The target was a CUE domain-containing protein from Adineta steineri.

Target sequence: MSTNEQQQNTEQLNMLKERFPHINENKLTRVLQRHDGDFDKVCARLNQREARCNKWESLETRFGPAITTLQQENPSIQSFKRFRLLKIMERFEGDLEKVNEFLQKS

Starting nanobody, numbered sequentially rather than by an antibody scheme: QVQLAESGGGLVQPGGSLRLSCSASGGTFSILRMGWYRQAPGKQRELVASIWMVGPGVTNYADSVKGRFTISRDNVEKRVYLEMNNLKPEDTAVYYCNAQNFRGSYWGQGTQVTVSS

All structures and binding outcomes described here were computed predictions, and none was measured in an experiment.

## Mutant 1: position 105

The first mutant had glutamate in place of Ser105, a binder CDR3 residue that rested against the target's Glu97. The result was a predicted loss, and the starting design was kept. The mutant could not be placed reliably on the target. A longer side chain may have been hard to fit there, particularly one sharing Glu97's negative charge.

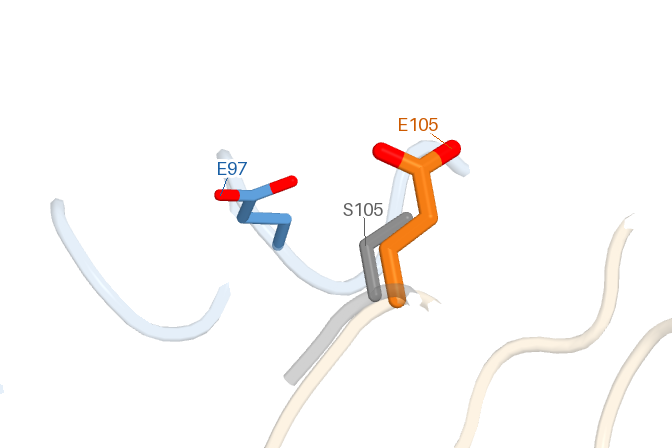
Glutamate (orange) in place of the binder's Ser105 (gray), with the target's Glu97 (blue). Only one of the repeated predictions is pictured each time, with dashes for its possible hydrogen bonds; only those that persist from model to model count as bonds in the text.

## Mutant 2: position 105

Alanine in place of Ser105 removed the binder's hydroxyl beside the target's Glu97. Predicted binding was essentially unchanged, so serine stayed. Alanine still touched Glu97, and the binder's Trp52 picked up a contact with the target's Met89. The hydroxyl therefore seemed dispensable as long as the side chain remained small.

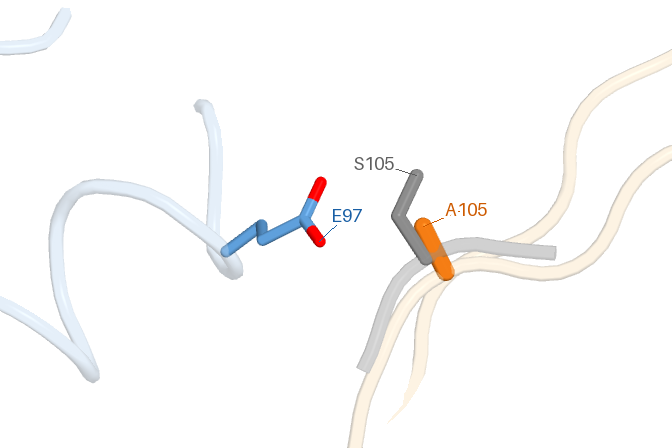
Alanine in place of Ser105, with the target's Glu97.

## Mutant 3: positions 30 and 100

This mutant combined histidine in place of Ser30, in CDR1, with glycine in place of Gln100, in CDR3. Ser30 had hydrogen-bonded to the target's Glu73, while Gln100 had bonded to the target's Asp95 and Leu96 backbone and leaned on Leu96. Together they brought a predicted loss and were dropped. No dependable binding mode emerged. Glycine could not have supplied glutamine's side-chain bonds, though histidine may also have contributed.

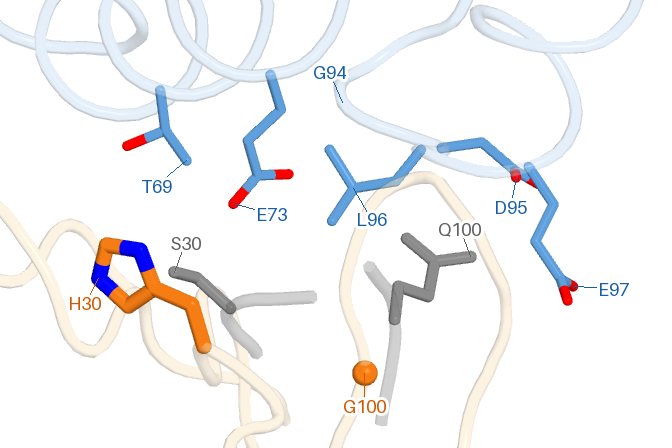
Histidine in place of Ser30 and glycine in place of Gln100, with target residues including Glu73, Asp95 and Leu96.

## Mutant 4: positions 32 and 102

Valine in place of Leu32 and alanine in place of Phe102 shortened hydrophobic side chains in CDR1 and CDR3. Leu32 had touched the target's Thr69, Leu70 and Leu96. Phe102 had lain against the target's Leu70 and Asn74, its backbone hydrogen-bonded to the target's Asn100. The pair gave a predicted gain and became the best design so far.

Val32 now met the target's Ala66, Thr69 and Leu96. Ala102 touched the target's Leu70 and Glu73, and its backbone bond moved to Asn74. Elsewhere, the binder's Arg33 gained a hydrogen bond to the target's Gly94 backbone, and Trp52 reached the target's Met89. Less bulk may have let the loops settle closer to the helical surface, but this mutant could not show which replacement mattered.

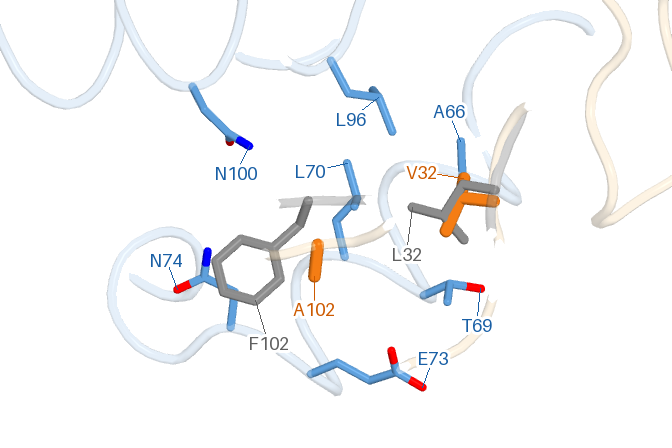
Valine in place of Leu32 and alanine in place of Phe102, with the target's Ala66, Thr69, Leu70, Glu73, Asn74, Leu96 and Asn100.

## Mutant 5: position 33

Next came leucine in place of Arg33, the CDR1 residue that sat against the target's Gly94 and bonded to its backbone. A large predicted loss followed, and arginine was retained. Leu33 touched the target's Leu96 instead. The binder's Val32 traded the target's Ala66 and Leu96 for Leu70, and Trp52 lost its hydrogen bond to the target's Arg62 backbone. Arginine's long, polar reach to the Gly94 loop probably helped hold the neighboring contacts in register.

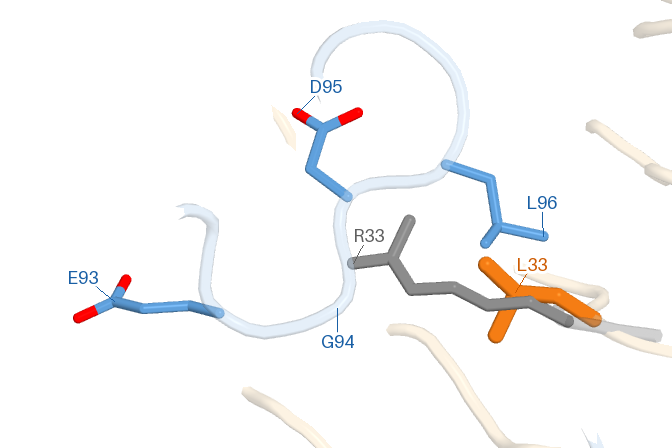
Leucine in place of Arg33, with the target's Glu93, Gly94, Asp95 and Leu96.

## Mutant 6: position 30

Threonine in place of Ser30 added a methyl group to a binder residue that hydrogen-bonded to the target's Glu73. The prediction hardly moved, and the replacement was not adopted. Thr30 preserved the bonds to Glu73 and also touched the target's Thr69, while the binder's Ala102 lost contact with the target's Leu70. Either small hydroxyl side chain appeared to serve.

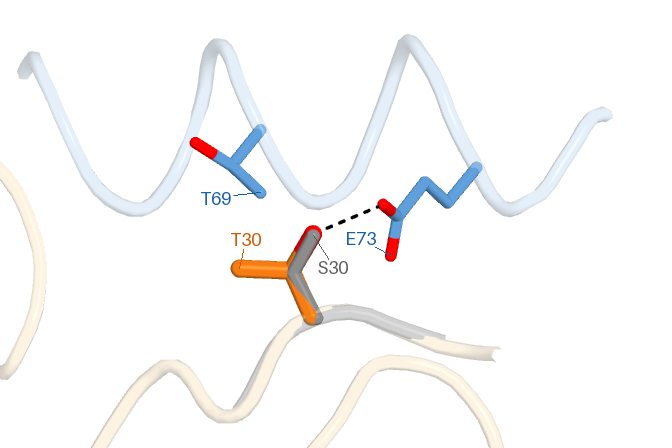
Threonine in place of Ser30, with the target's Thr69 and Glu73.

## Mutant 7: position 105

The binder received histidine in place of Ser105, next to the target's Glu97. The predicted loss was large, so serine remained. There was no trustworthy complex from which to read new contacts. Since alanine had been tolerated and glutamate had not, limited room was a likelier common explanation than charge alone.

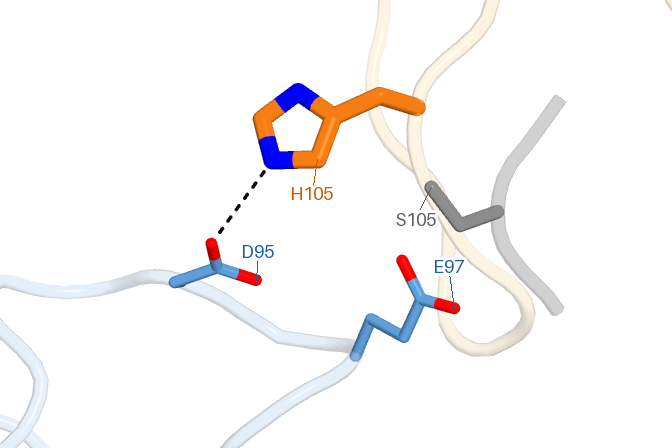
Histidine in place of Ser105, with the target's Asp95 and Glu97.

## Mutant 8: positions 33 and 102

This mutant had proline in place of both Arg33 and Ala102. Arg33 had bonded to the target's Gly94, and Ala102 had touched the target's Leu70 and Glu73 while bonding through its backbone to Asn74. The pair was discarded after a large predicted loss. Its position on the target was uncertain. Proline lacks a backbone NH and restricts loop shape, so either replacement could have disrupted the hydrogen bonding.

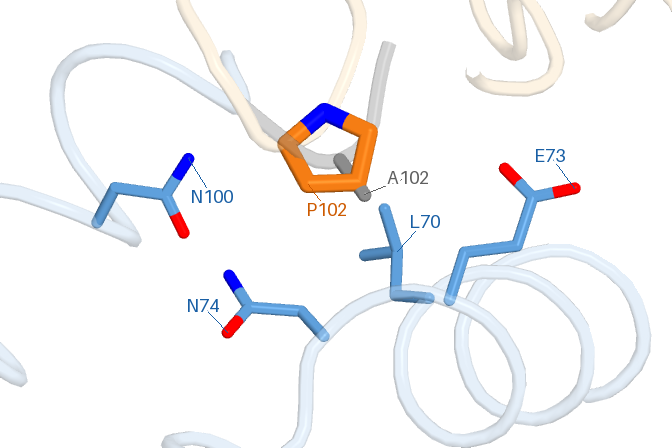
Proline in place of Ala102, laid onto the earlier design's pose, with the target's Leu70, Glu73, Asn74 and Asn100.

## Mutant 9: position 105

Proline in place of Ser105 again changed the binder's contact with the target's Glu97. It produced a large predicted loss, leaving the best design so far as it was. No convincing bound arrangement was found. Although proline is compact, its ring may have forced a backbone shape that this end of CDR3 could not accommodate.

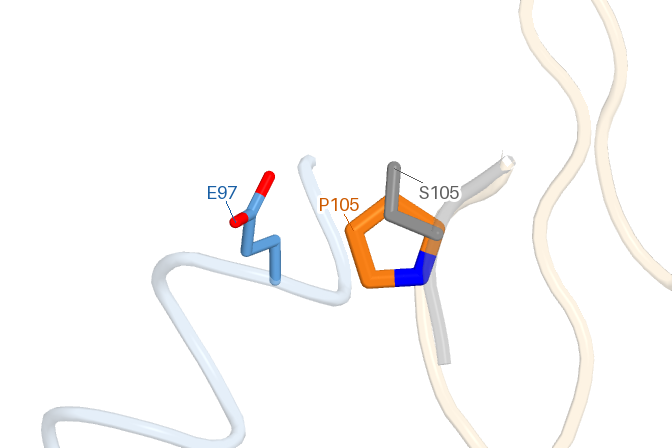
Proline in place of Ser105, laid onto the earlier design's pose, with the target's Glu97.

## Mutant 10: positions 54 and 101

Alanine in place of Val54 was paired with leucine in place of Asn101. Val54, in CDR2, had covered the target's Pro65 and Ala66, whereas Asn101, in CDR3, had only grazed the target's Leu70 and Leu96. The outcome was a large predicted loss, and neither replacement was kept. Without a reliable complex, the cause stayed open. Alanine may have given up useful packing, or leucine may have altered the shape of CDR3.

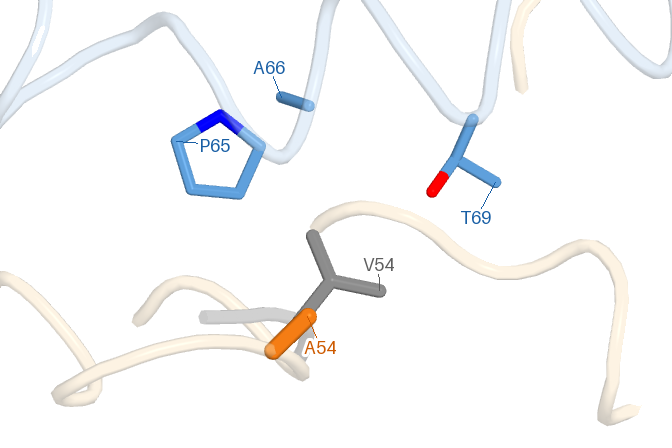
Alanine in place of Val54, laid onto the earlier design's pose, with the target's Pro65, Ala66 and Thr69.

## Mutant 11: position 100

Isoleucine in place of Gln100 put a branched hydrocarbon where the binder had hydrogen-bonded to the target's Asp95 and Leu96 backbone. This caused a large predicted loss, and glutamine stayed. The mutant had no well-defined placement on the target. Isoleucine, like the glycine in mutant 3, lacked a side-chain amide, suggesting that this site needed a hydrogen-bonding partner as well as packing against Leu96.

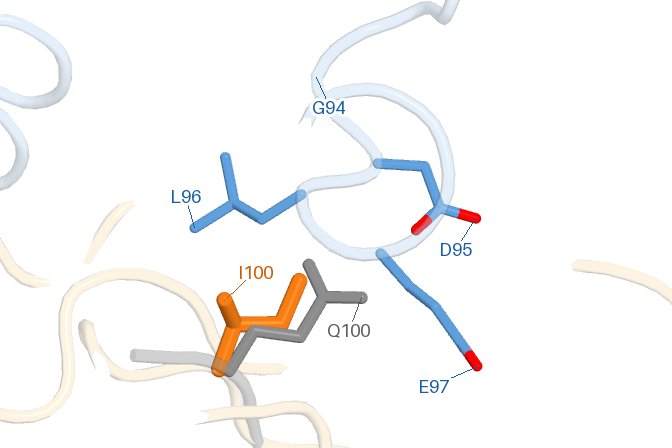
Isoleucine in place of Gln100, laid onto the earlier design's pose, with the target's Gly94, Asp95, Leu96 and Glu97.

## Mutant 12: positions 54 and 102

Here the binder carried methionine in place of Val54 and leucine in place of Ala102. Val54 had rested on the target's Pro65 and Ala66, and Ala102 had contacted the target's Leu70, Glu73 and Asn74. A large predicted loss ruled the pair out. New contacts could not be assigned with confidence. Crowding was plausible, but position 102 had once held the larger phenylalanine, so side-chain shape or the replacement at 54 may have mattered more.

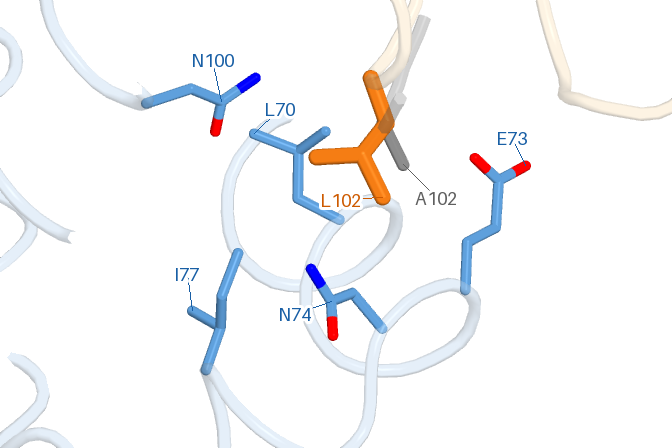
Leucine in place of Ala102, with the target's Leu70, Glu73, Asn74, Ile77 and Asn100.

## Mutant 13: positions 32 and 102

Leucine in place of Val32 restored the starting residue, alongside tyrosine in place of Ala102. Val32 had touched the target's Ala66, Thr69 and Leu96, and Ala102 had met the target's Leu70, Glu73 and Asn74. The mutant showed a predicted loss and was set aside.

Leu32 exchanged the target's Ala66 for Leu70. Tyr102 lay against the target's Glu73 and Asn74, and its backbone bond returned to the target's Asn100. This resembled the starting arrangement and supported the idea that a leucine and aromatic pair fitted less well than the smaller pair.

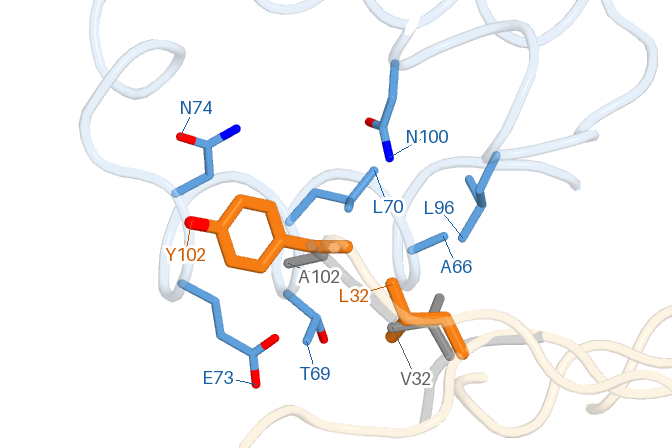
Leucine in place of Val32 and tyrosine in place of Ala102, with the target's Ala66, Thr69, Leu70, Glu73, Asn74, Leu96 and Asn100.

## Mutant 14: position 56

Glycine in place of Pro56 changed a CDR2 residue that only brushed the target's Thr61 and Pro65. There was no clear predicted gain or loss, and proline was retained. Gly56 made no consistent contact with the target. At this edge of the interface, neither proline's light contacts nor its rigidity seemed important.

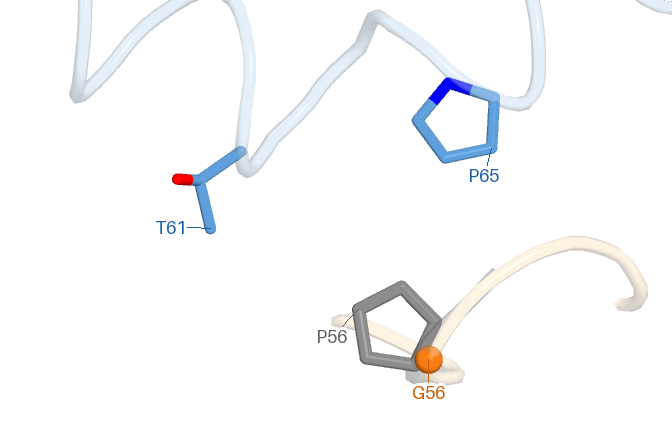
Glycine in place of Pro56, with the target's Thr61 and Pro65.

## Mutant 15: position 52

This mutant had phenylalanine in place of Trp52. The CDR2 tryptophan had hydrogen-bonded to the target's Arg62 backbone and nestled among the target's Phe63, Ala66, Met89, Gly94 and Leu96. A predicted gain made this the best design so far.

Phe52 kept the contacts with Phe63, Ala66, Met89 and Gly94, but gave up Leu96 and the Arg62 bond. The binder's Arg33 newly pressed against the target's Asp95, and its Arg103 against the target's Asn74. The smaller ring may have suited this mostly hydrophobic patch while letting the other loops draw closer, making the indole hydrogen bond unnecessary.

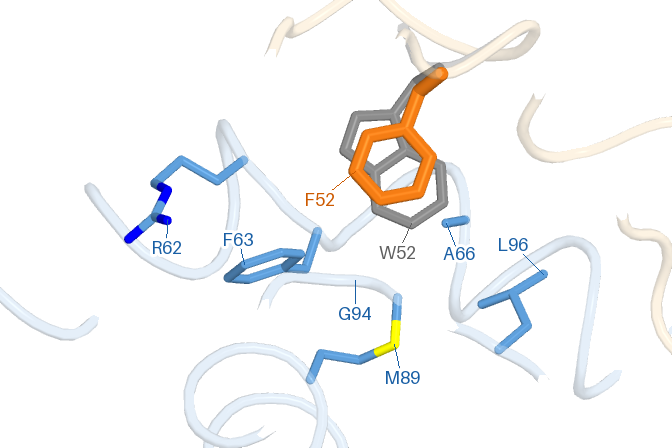
Phenylalanine in place of Trp52, with the target's Arg62, Phe63, Ala66, Met89, Gly94 and Leu96.

## Mutant 16: position 32

Leucine in place of Val32 was now tried alone, at the binder's contact with the target's Ala66, Thr69 and Leu96. Predicted binding stayed about level, and valine was kept. Leu32 again touched the target's Thr69, Leu70 and Leu96. This tolerance pointed to position 102 as the likelier source of the changes in mutants 4 and 13, although those had carried tryptophan at position 52.

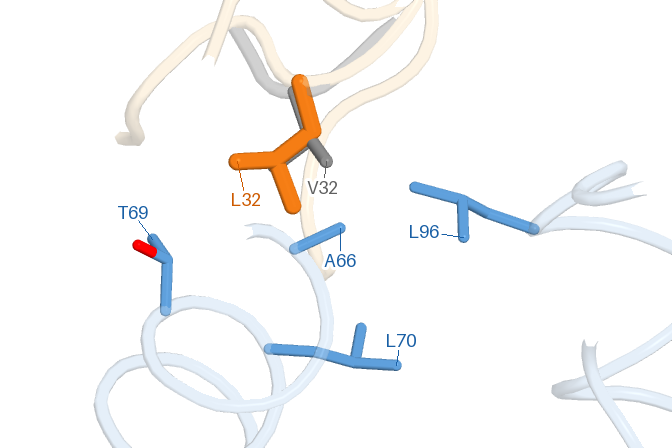
Leucine in place of Val32, with the target's Ala66, Thr69, Leu70 and Leu96.

## Mutant 17: position 52

Valine in place of Phe52 removed the binder's ring from among the target's Phe63, Ala66, Met89 and Gly94. The result was a large predicted loss, so phenylalanine stayed. No credible complex was obtained. Valine was probably too short to span the patch that both aromatic residues had covered.

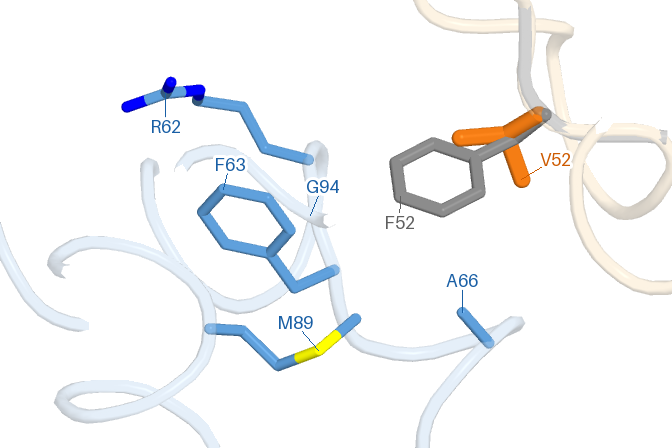
Valine in place of Phe52, laid onto the earlier design's pose, with the target's Arg62, Phe63, Ala66, Met89 and Gly94.

## The resulting design

The best design overall was mutant 15, with valine in place of Leu32, phenylalanine in place of Trp52 and alanine in place of Phe102. It showed a large predicted gain over the starting nanobody, and its interface was modelled with moderate confidence.

Final sequence: QVQLAESGGGLVQPGGSLRLSCSASGGTFSIVRMGWYRQAPGKQRELVASIFMVGPGVTNYADSVKGRFTISRDNVEKRVYLEMNNLKPEDTAVYYCNAQNARGSYWGQGTQVTVSS

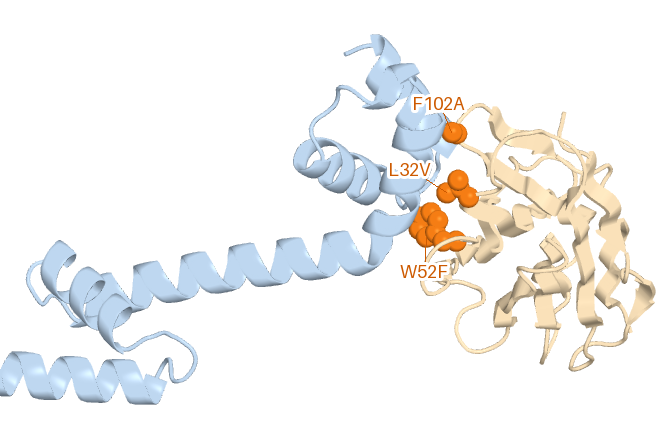
The whole final complex, with the target in pale blue, the binder in pale orange and the side chains that differ from the start as orange spheres.

## What the predictions favored

The predictions favored an aromatic ring at binder position 52, facing the target's Phe63, Ala66, Met89 and Gly94, with phenylalanine ahead of tryptophan. Either valine or leucine served at binder position 32, against the target's Thr69 and Leu96. The binder's Val54 covered the target's Pro65 and Ala66, though it was never varied alone.

Polar side chains were preferred opposite the target's Gly94 to Leu96 stretch, where the binder's Arg33 and Gln100 supplied hydrogen bonds. Near the target's Glu73 and Asn74, the favored binder residues were serine or threonine at position 30 and, on less direct evidence, alanine at 102. Binder position 105 suited serine or alanine beside the target's Glu97.

The predictions argued against leucine at 33, isoleucine at 100, valine at 52, and bulky residues or proline at 105. Larger residues or proline at 102 also appeared worth avoiding, although each was tried only alongside another replacement.